Biochemist: The target is 5-hydroxyisourate hydrolase from Propionibacteriales: MTMSVSSRVVDATSGAPAVGVAVSLWESAAIEGEAPAEGAWTLLSQGHSQADGTVESWAVRQGIYRLVFAIGAWWAQCGMPTVYPEAVVTFSVTDPGTHCHVTLLVSPYAYTATVTTERPVE

The starting design is a 79-residue minibinder: NEKEVYVLTIFIYKPGLTSKEIKAQLEAWKNVFEEEGISLDDYKEVLEEYAEAFEEVADESEEWREIYEIVEEELEDLN

The predicted pose of the binder on its target:
Amino acid sequence: MTMSVSSRVVDATSGAPAVGVAVSLWESAAIEGEAPAEGAWTLLSQGHSQADGTVESWAVRQGIYRLVFAIGAWWAQCGMPTVYPEAVVTFSVTDPGTHCHVTLLVSPYAYTATVTTERPVE
Amino acid sequence: NEKEVYVLTIFIYKPGLTSKEIKAQLEAWKNVFEEEGISLDDYKEVLEEYAEAFEEVADESEEWREIYEIVEEELEDLN
Repeated sequence: MTMSVSSRVVDATSGAPAVGVAVSLWESAAIEGEAPAEGAWTLLSQGHSQADGTVESWAVRQGIYRLVFAIGAWWAQCGMPTVYPEAVVTFSVTDPGTHCHVTLLVSPYAYTATVTTERPVE
Repeated sequence: NEKEVYVLTIFIYKPGLTSKEIKAQLEAWKNVFEEEGISLDDYKEVLEEYAEAFEEVADESEEWREIYEIVEEELEDLN
């Protein structure tokens, strides 16, 4: 019955965990009979990637979400400024019992997001 | 459990991005998929989607064509 979202950030230049990346989860405010509008997002949770690059799992409900990764600030702390102030991954969570895991692979010039969904069967 | 994998990649690259840099990105990405327990077949499927996307823009610049060719080469190496 529980639905959840977790994430992980990896430094593409080394393959090592990206530690201390600020990550926030936002929920769309769209409700029945209303399409989401830009700026109609509610901050649900926030944290930082841990020593292994992971961000703890956050409980969610059926809806549309954004994970925002503050990779610009992170790269700046590493002495490598980038044109990306942030990476944003927008996704939906639909089926009961679904766990969504978002892995962000970052470099100074590109990022890749992988969304893996997993739900119980039987 | 039932597991599905979806991938979104956003490339913003500097002028003069080298094929060596692109290959390093792909290798790091492959290693992440292996660590996440994502199958090689799923990784190949994502690369096929990339190849299709870059093929559509490959004629717009030499850099886009080079990226397309590198992705196709990676697919061949996986077969």

Where do they meet?

Structural biologist: The binder's first strand pairs with the target strand around A113 to R119. Its first helix covers target V10, T103 and L105, with binder E35 and E36 forming salt bridges to target R8. All structures and effects here come from prediction, with no binding measurements behind them.

Biochemist: What happens with N to S at position 1, I to V at 10 and I to M at 22?

Structural biologist: Predicted binding is essentially unchanged. Binder S1 hydrogen-bonds to target E118 but gives up the asparagine's contact with R119. Binder V10 still touches target Y111, adding a backbone bond, while position 22 makes no lasting contact either way. We keep the starting design.

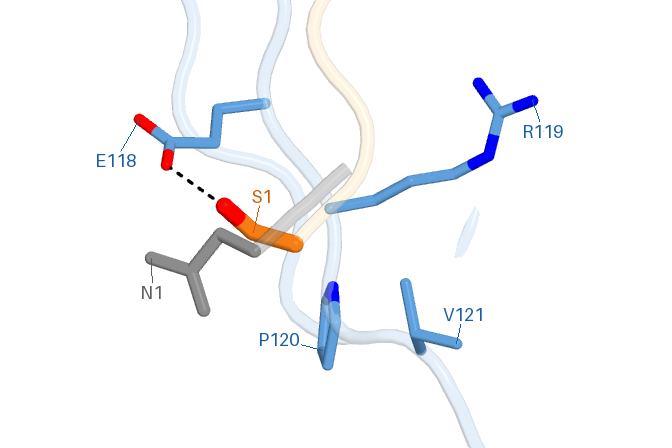
N to S at position 1 near target E118 and R119, with the old side chain gray, the new one orange and target residues blue. Here and below, any dashes link polar atoms that lie close in one sampled model; the description keeps to bonds found in a majority of the models.

Biochemist: And T to Q at position 9 with A to M at 28?

Structural biologist: That is predicted to weaken binding. Binder T9 sat against target T112, and A28 against L105. Longer side chains may crowd those spots, but the model cannot place this design reliably.

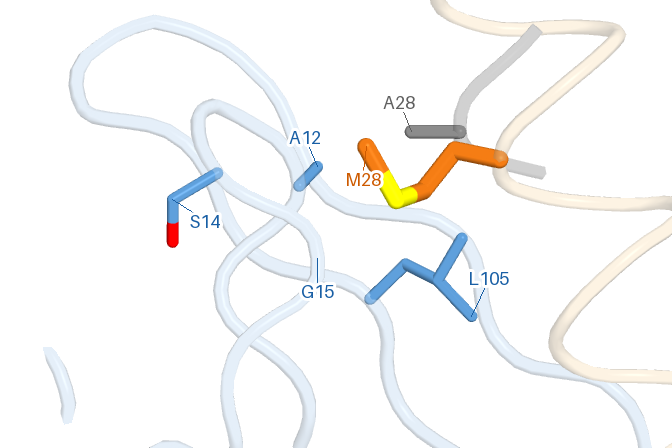
A to M at position 28, near target A12 and L105.

Biochemist: What about F to T at position 11 and I to A at 12?

Structural biologist: The predicted effect is neutral. Binder T11 rests on target A110, which the phenylalanine only grazed, and binder A12 adds backbone bonds to target Y84 and Y109. Lost packing on target T112, T114 and T117 may offset that.

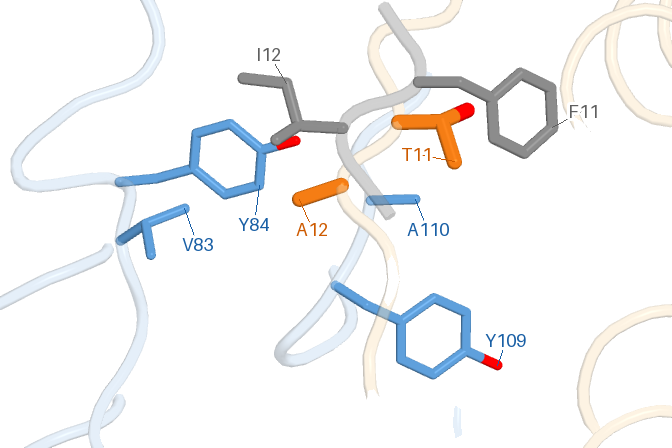
F to T at position 11 and I to A at 12, near target Y84, Y109 and A110.

Biochemist: I to V at position 10 with F to S at 11?

Structural biologist: Again, predicted binding stays about level. Binder I10 lay against target Y111 and F11 hardly reached the target, but the new arrangement is too uncertain to interpret.

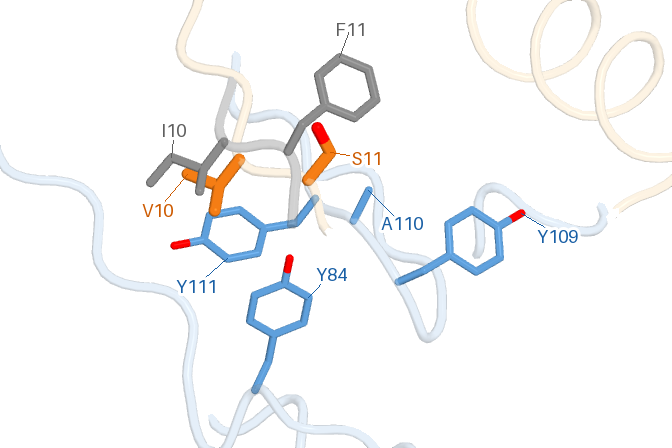
I to V at position 10 and F to S at 11, near target Y84 and Y111.

Biochemist: Take F to S at position 11, K to A at 14 and Q to H at 25.

Structural biologist: These are predicted to strengthen binding, making this the best design so far. Binder S11 hydrogen-bonds to target Y84 and pairs with Y111, while A14 gives up the lysine's contact with target Y109. Binder Q25 bonded to target S107; H25 instead bonds to T112 and nestles among A12, L105, A110 and Y111. A flat ring with polar nitrogens plausibly suits that partly greasy patch, though no change is tested alone.

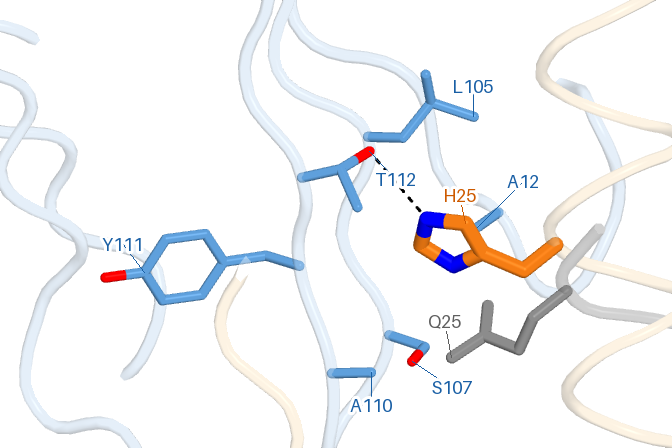
Q to H at position 25, among target A12, L105, S107, A110, Y111 and T112.

Biochemist: From there, E to W at position 35 and Y to N at 50?

Structural biologist: The pair is predicted to weaken binding greatly. No dependable complex emerges, but tryptophan cannot replace binder E35's salt bridge to target R8, and asparagine may be too short to reach target T112 as binder Y50 did.

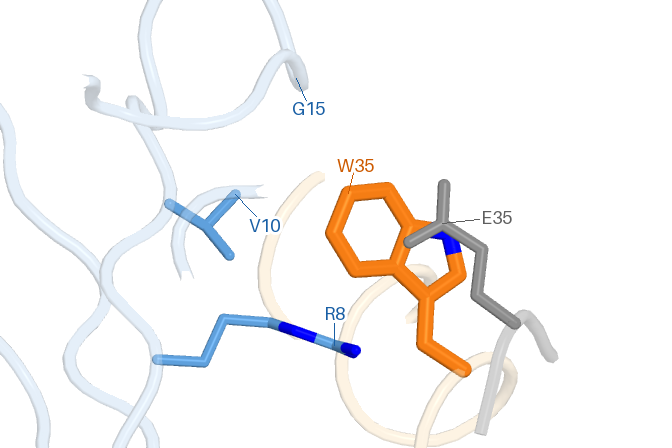
E to W at position 35, near target R8 and V10.

Biochemist: How about I to Y at position 10 and H to M at 25?

Structural biologist: This too is predicted to weaken binding sharply, with no reliable placement. Methionine lacks binder H25's ring and its hydrogen bond to target T112, and tyrosine may be too bulky where binder I10 touched that same threonine.

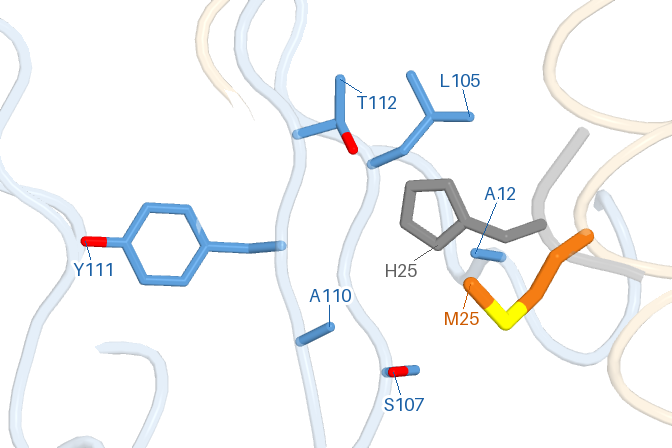
H to M at position 25, near target L105, Y111 and T112.

Biochemist: Consider I to L at position 10, L to E at 17, V to L at 32 and V to E at 46.

Structural biologist: They are predicted to weaken binding. Binder L10 still touches target T112, while L32 trades target V10 for T103. Neither glutamate holds a contact, so binder L17's packing on target Y109 and A110 is lost, which may be the cost.

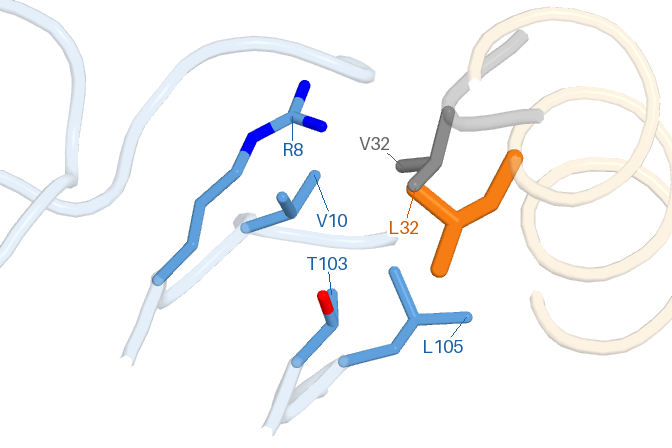
V to L at position 32, near target V10, T103 and L105.

Biochemist: Y to E at position 6, S to V at 11, E to H at 35 and E to D at 36?

Structural biologist: Expect much weaker binding. The docking is uncertain, but valine lacks the hydroxyl binder S11 offered target Y84, and binder Y6's ring leaves target V115. Both salt bridges to target R8 are also at risk, since histidine is not acidic and aspartate is shorter.

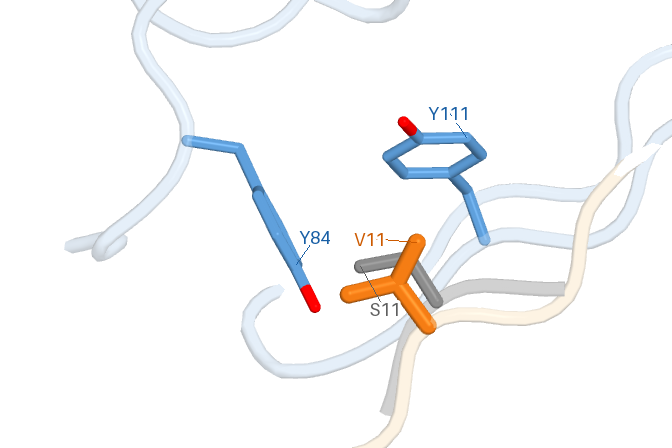
S to V at position 11, beside target Y84 and Y111.

Biochemist: What of T to L at position 9 and G to V at 16?

Structural biologist: The model predicts weaker binding. Binder L9 keeps the threonine's contacts with target Y111 and A113, and V16 now leans on target Y109. However, binder H25 loses its hydrogen bond to target T112, which may outweigh the added packing.

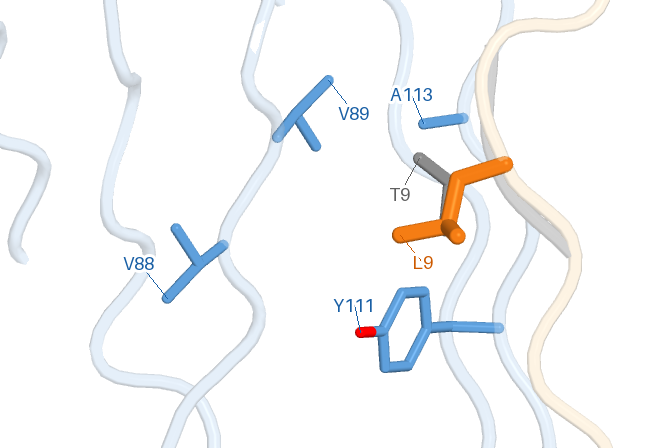
T to L at position 9, near target V89, Y111 and A113.

Biochemist: Suppose we change T to F at position 9, Y to T at 13, E to I at 36 and I to M at 38.

Structural biologist: That is predicted to weaken binding severely, leaving no trustworthy complex. It removes the binder Y13 ring from target V83 and Y109, takes an acid away from target R8, and adds bulk where binder T9 met target Y111. Any could contribute; binder I38 only brushed target T116.

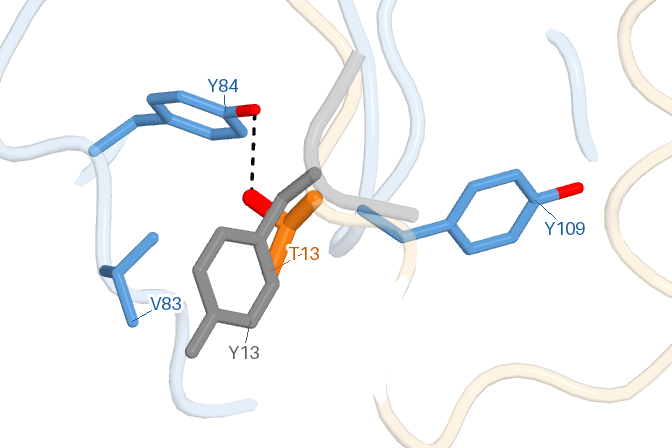
Y to T at position 13, near target V83, Y84 and Y109.

Biochemist: And Y to K at position 6 with I to N at 12?

Structural biologist: Together they are predicted to strengthen binding, and this becomes the best design so far. Binder I12 hardly touched the target, whereas N12 hydrogen-bonds to target Y84 and pairs with Y111, the role binder S11 had. The strand pairing shifts: binder position 6 moves from target V115 to T117, E4 pairs with target R119, and E2 with V121. An amide beside the tyrosine may favor this alignment.

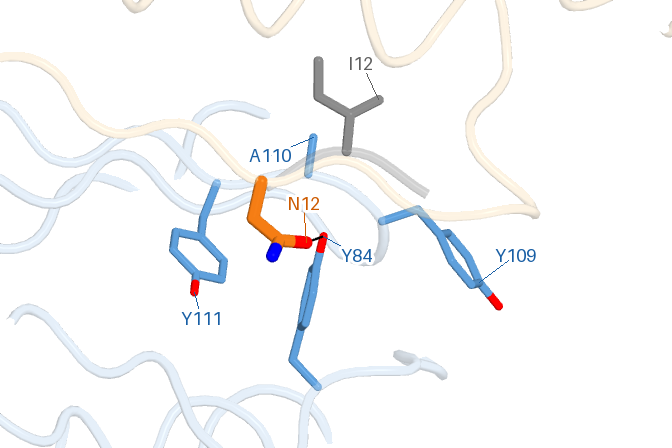
I to N at position 12, beside target Y84 and Y111.

Biochemist: On that design, K to R at position 6, L to I at 8, A to E at 14 and A to R at 28?

Structural biologist: Predicted binding is far weaker, and the binder's position is unresolved. Binder A28 fitted against target A12 and L105, where arginine probably lacks room. The other three made backbone bonds to the target, so their share is unclear.

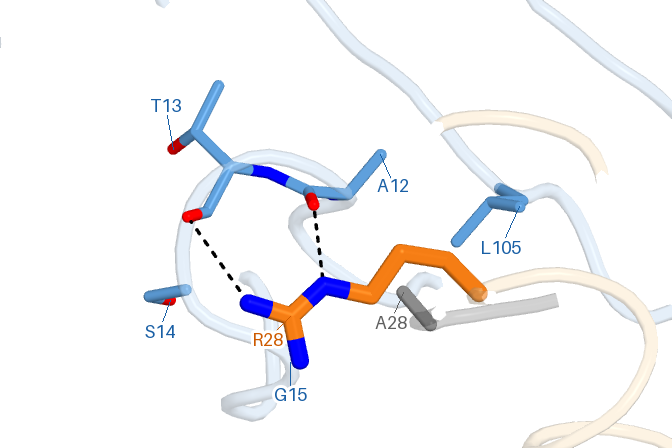
A to R at position 28, near target A12, T13 and L105.

Biochemist: E to W at position 4 and I to L at 10?

Structural biologist: These are predicted to weaken binding. Binder E4 held target R119 by both a backbone bond and a salt bridge; tryptophan only skims it, and binder E2 lets go of target V121. Binder L10 keeps its backbone bond to target A113, so position 4 is the likelier cause.

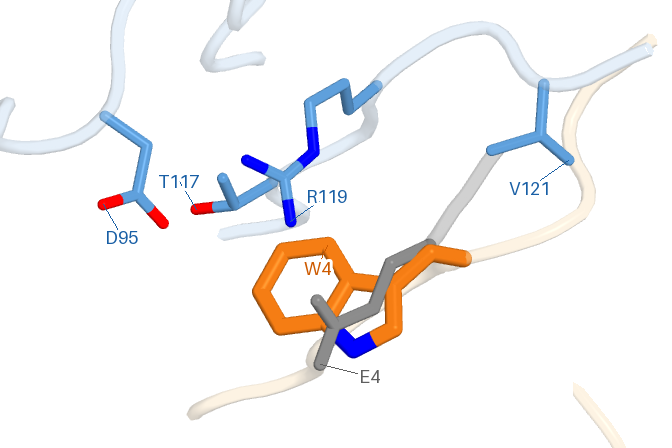
E to W at position 4, near target T117, R119 and V121.

Biochemist: What about K to R at position 3, K to F at 6, P to F at 15 and L to F at 17?

Structural biologist: They are predicted to weaken binding substantially. Binder R3 touches target E118 without the lysine's salt bridge, and F6 loses the backbone bond to target T117, suggesting a fraying strand. Binder F15 adds little, while position 17 moves from target Y109 to A110.

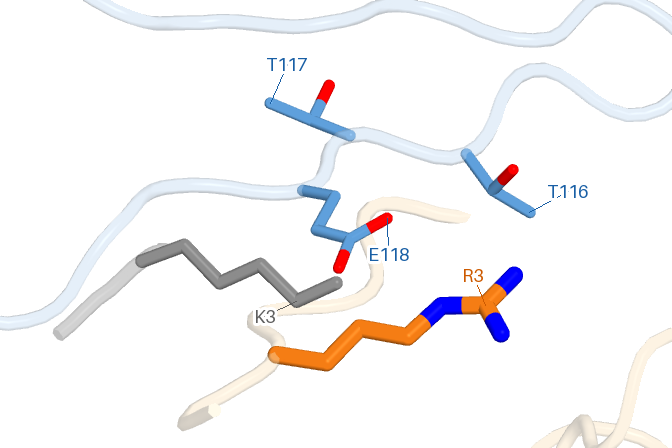
K to R at position 3 near target T116, T117 and E118, with the old binder laid onto the new pose.

Biochemist: E to V at position 2 and A to I at 24?

Structural biologist: The prediction is a large loss of binding strength. Binder V2 keeps the backbone bond to target V121, and I24, like alanine, scarcely meets the target. Binder E21 loses target S107 and Y109, and H25 loses target A12. The helix may be displaced, but the contacts don't fully explain the drop.

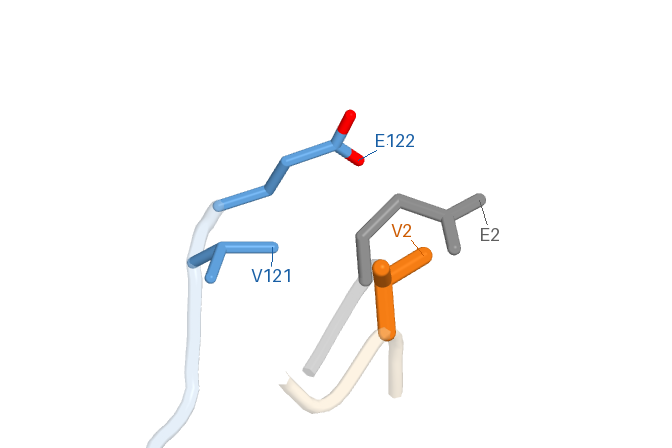
E to V at position 2, near target V121 and E122.

Biochemist: And L to A at position 8 with S to A at 11?

Structural biologist: That pair is predicted to weaken binding. Binder A8 retains the backbone bond to target V115, and position 11 remains marginal. Binder E21 again loses target S107 and Y109, though why is unclear.

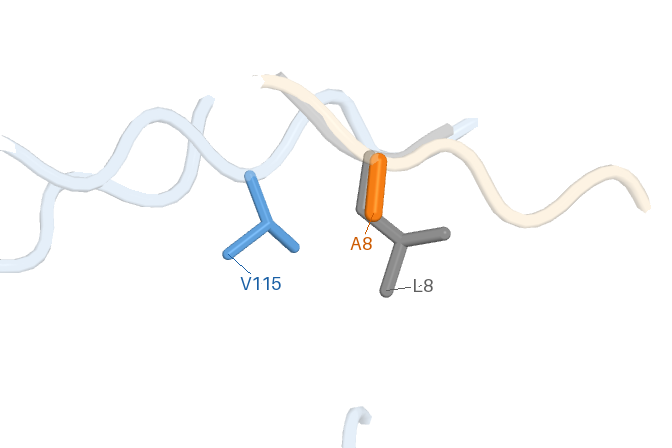
L to A at position 8, beside target V115.

Biochemist: L to K at position 8, Y to F at 13, G to Q at 16 and A to K at 24?

Structural biologist: The set is predicted to strengthen binding and becomes the best design so far. Binder K8 preserves the pairing with target V115. Three marginal positions now make contact: binder F13 with target A110, Q16 with Y109, and K24 with T13. Glutamine and lysine may help by reaching farther while keeping water-friendly tips.

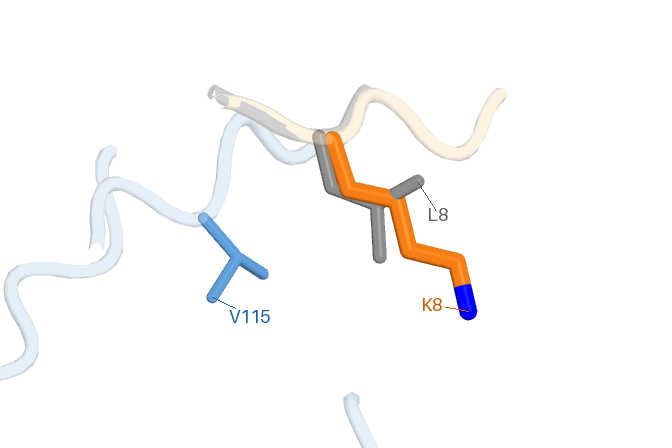
L to K at position 8, beside target V115.

Biochemist: Then W to L at position 29 and V to I at 32?

Structural biologist: They are predicted to strengthen binding, so both are kept. Binder L29 covers target L105 and T112 as tryptophan did, and I32 adds target L105 to the valine's contacts with V10 and T103. Shifting bulk between these helix positions may improve the hydrophobic fit.

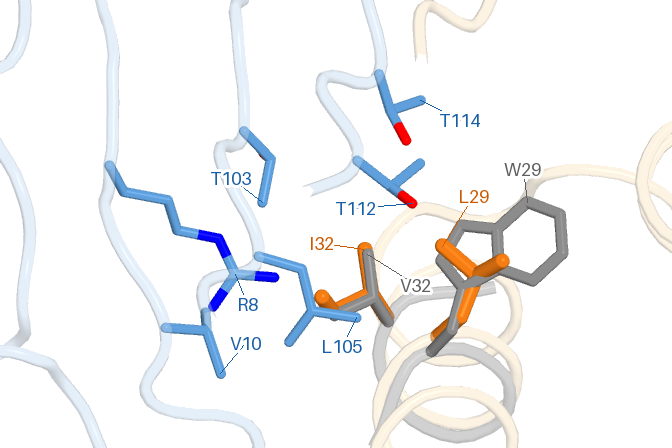
W to L at position 29 and V to I at 32, near target V10, T103, L105 and T112.

Biochemist: Which design comes out best overall?

Structural biologist: That one, with a confidently modelled interface and much stronger predicted binding than the start: NEKEVKVKTISNFAPQLTSKEIKKHLEALKNIFEEEGISLDDYKEVLEEYAEAFEEVADESEEWREIYEIVEEELEDLN

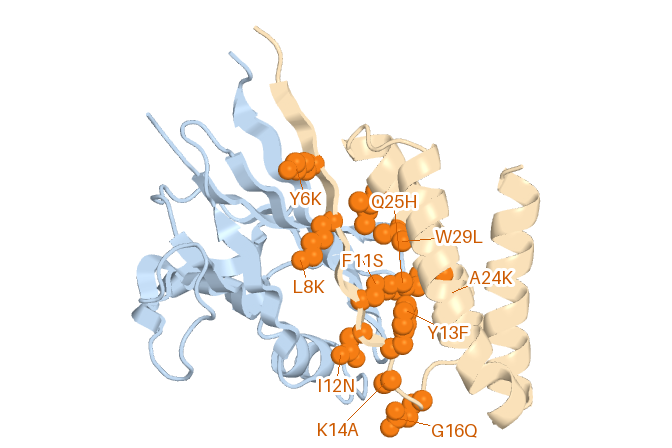
The final complex, with the target pale blue, the binder pale orange and side chains that differ from the start as orange spheres.

Biochemist: So what does this target want from a binder?

Structural biologist: The predictions favor backbone pairing from the binder's even positions 2 to 14 along target V121 to Y109, with an acid at 4 for target R119 and asparagine at 12 for target Y84. On the helix, they favor histidine at 25 for target T112, small alanine at 28, and leucine at 29 and isoleucine at 32 around target L105. Glutamates at 35 and 36 suit target R8, while binder Q16, L17 and E21 cover target Y109.

They disfavor removing those acids or the histidine, enlarging position 28, and putting aromatic rings at 4, 9 or 10. Because the changes came in groups, each single-position preference remains an inference.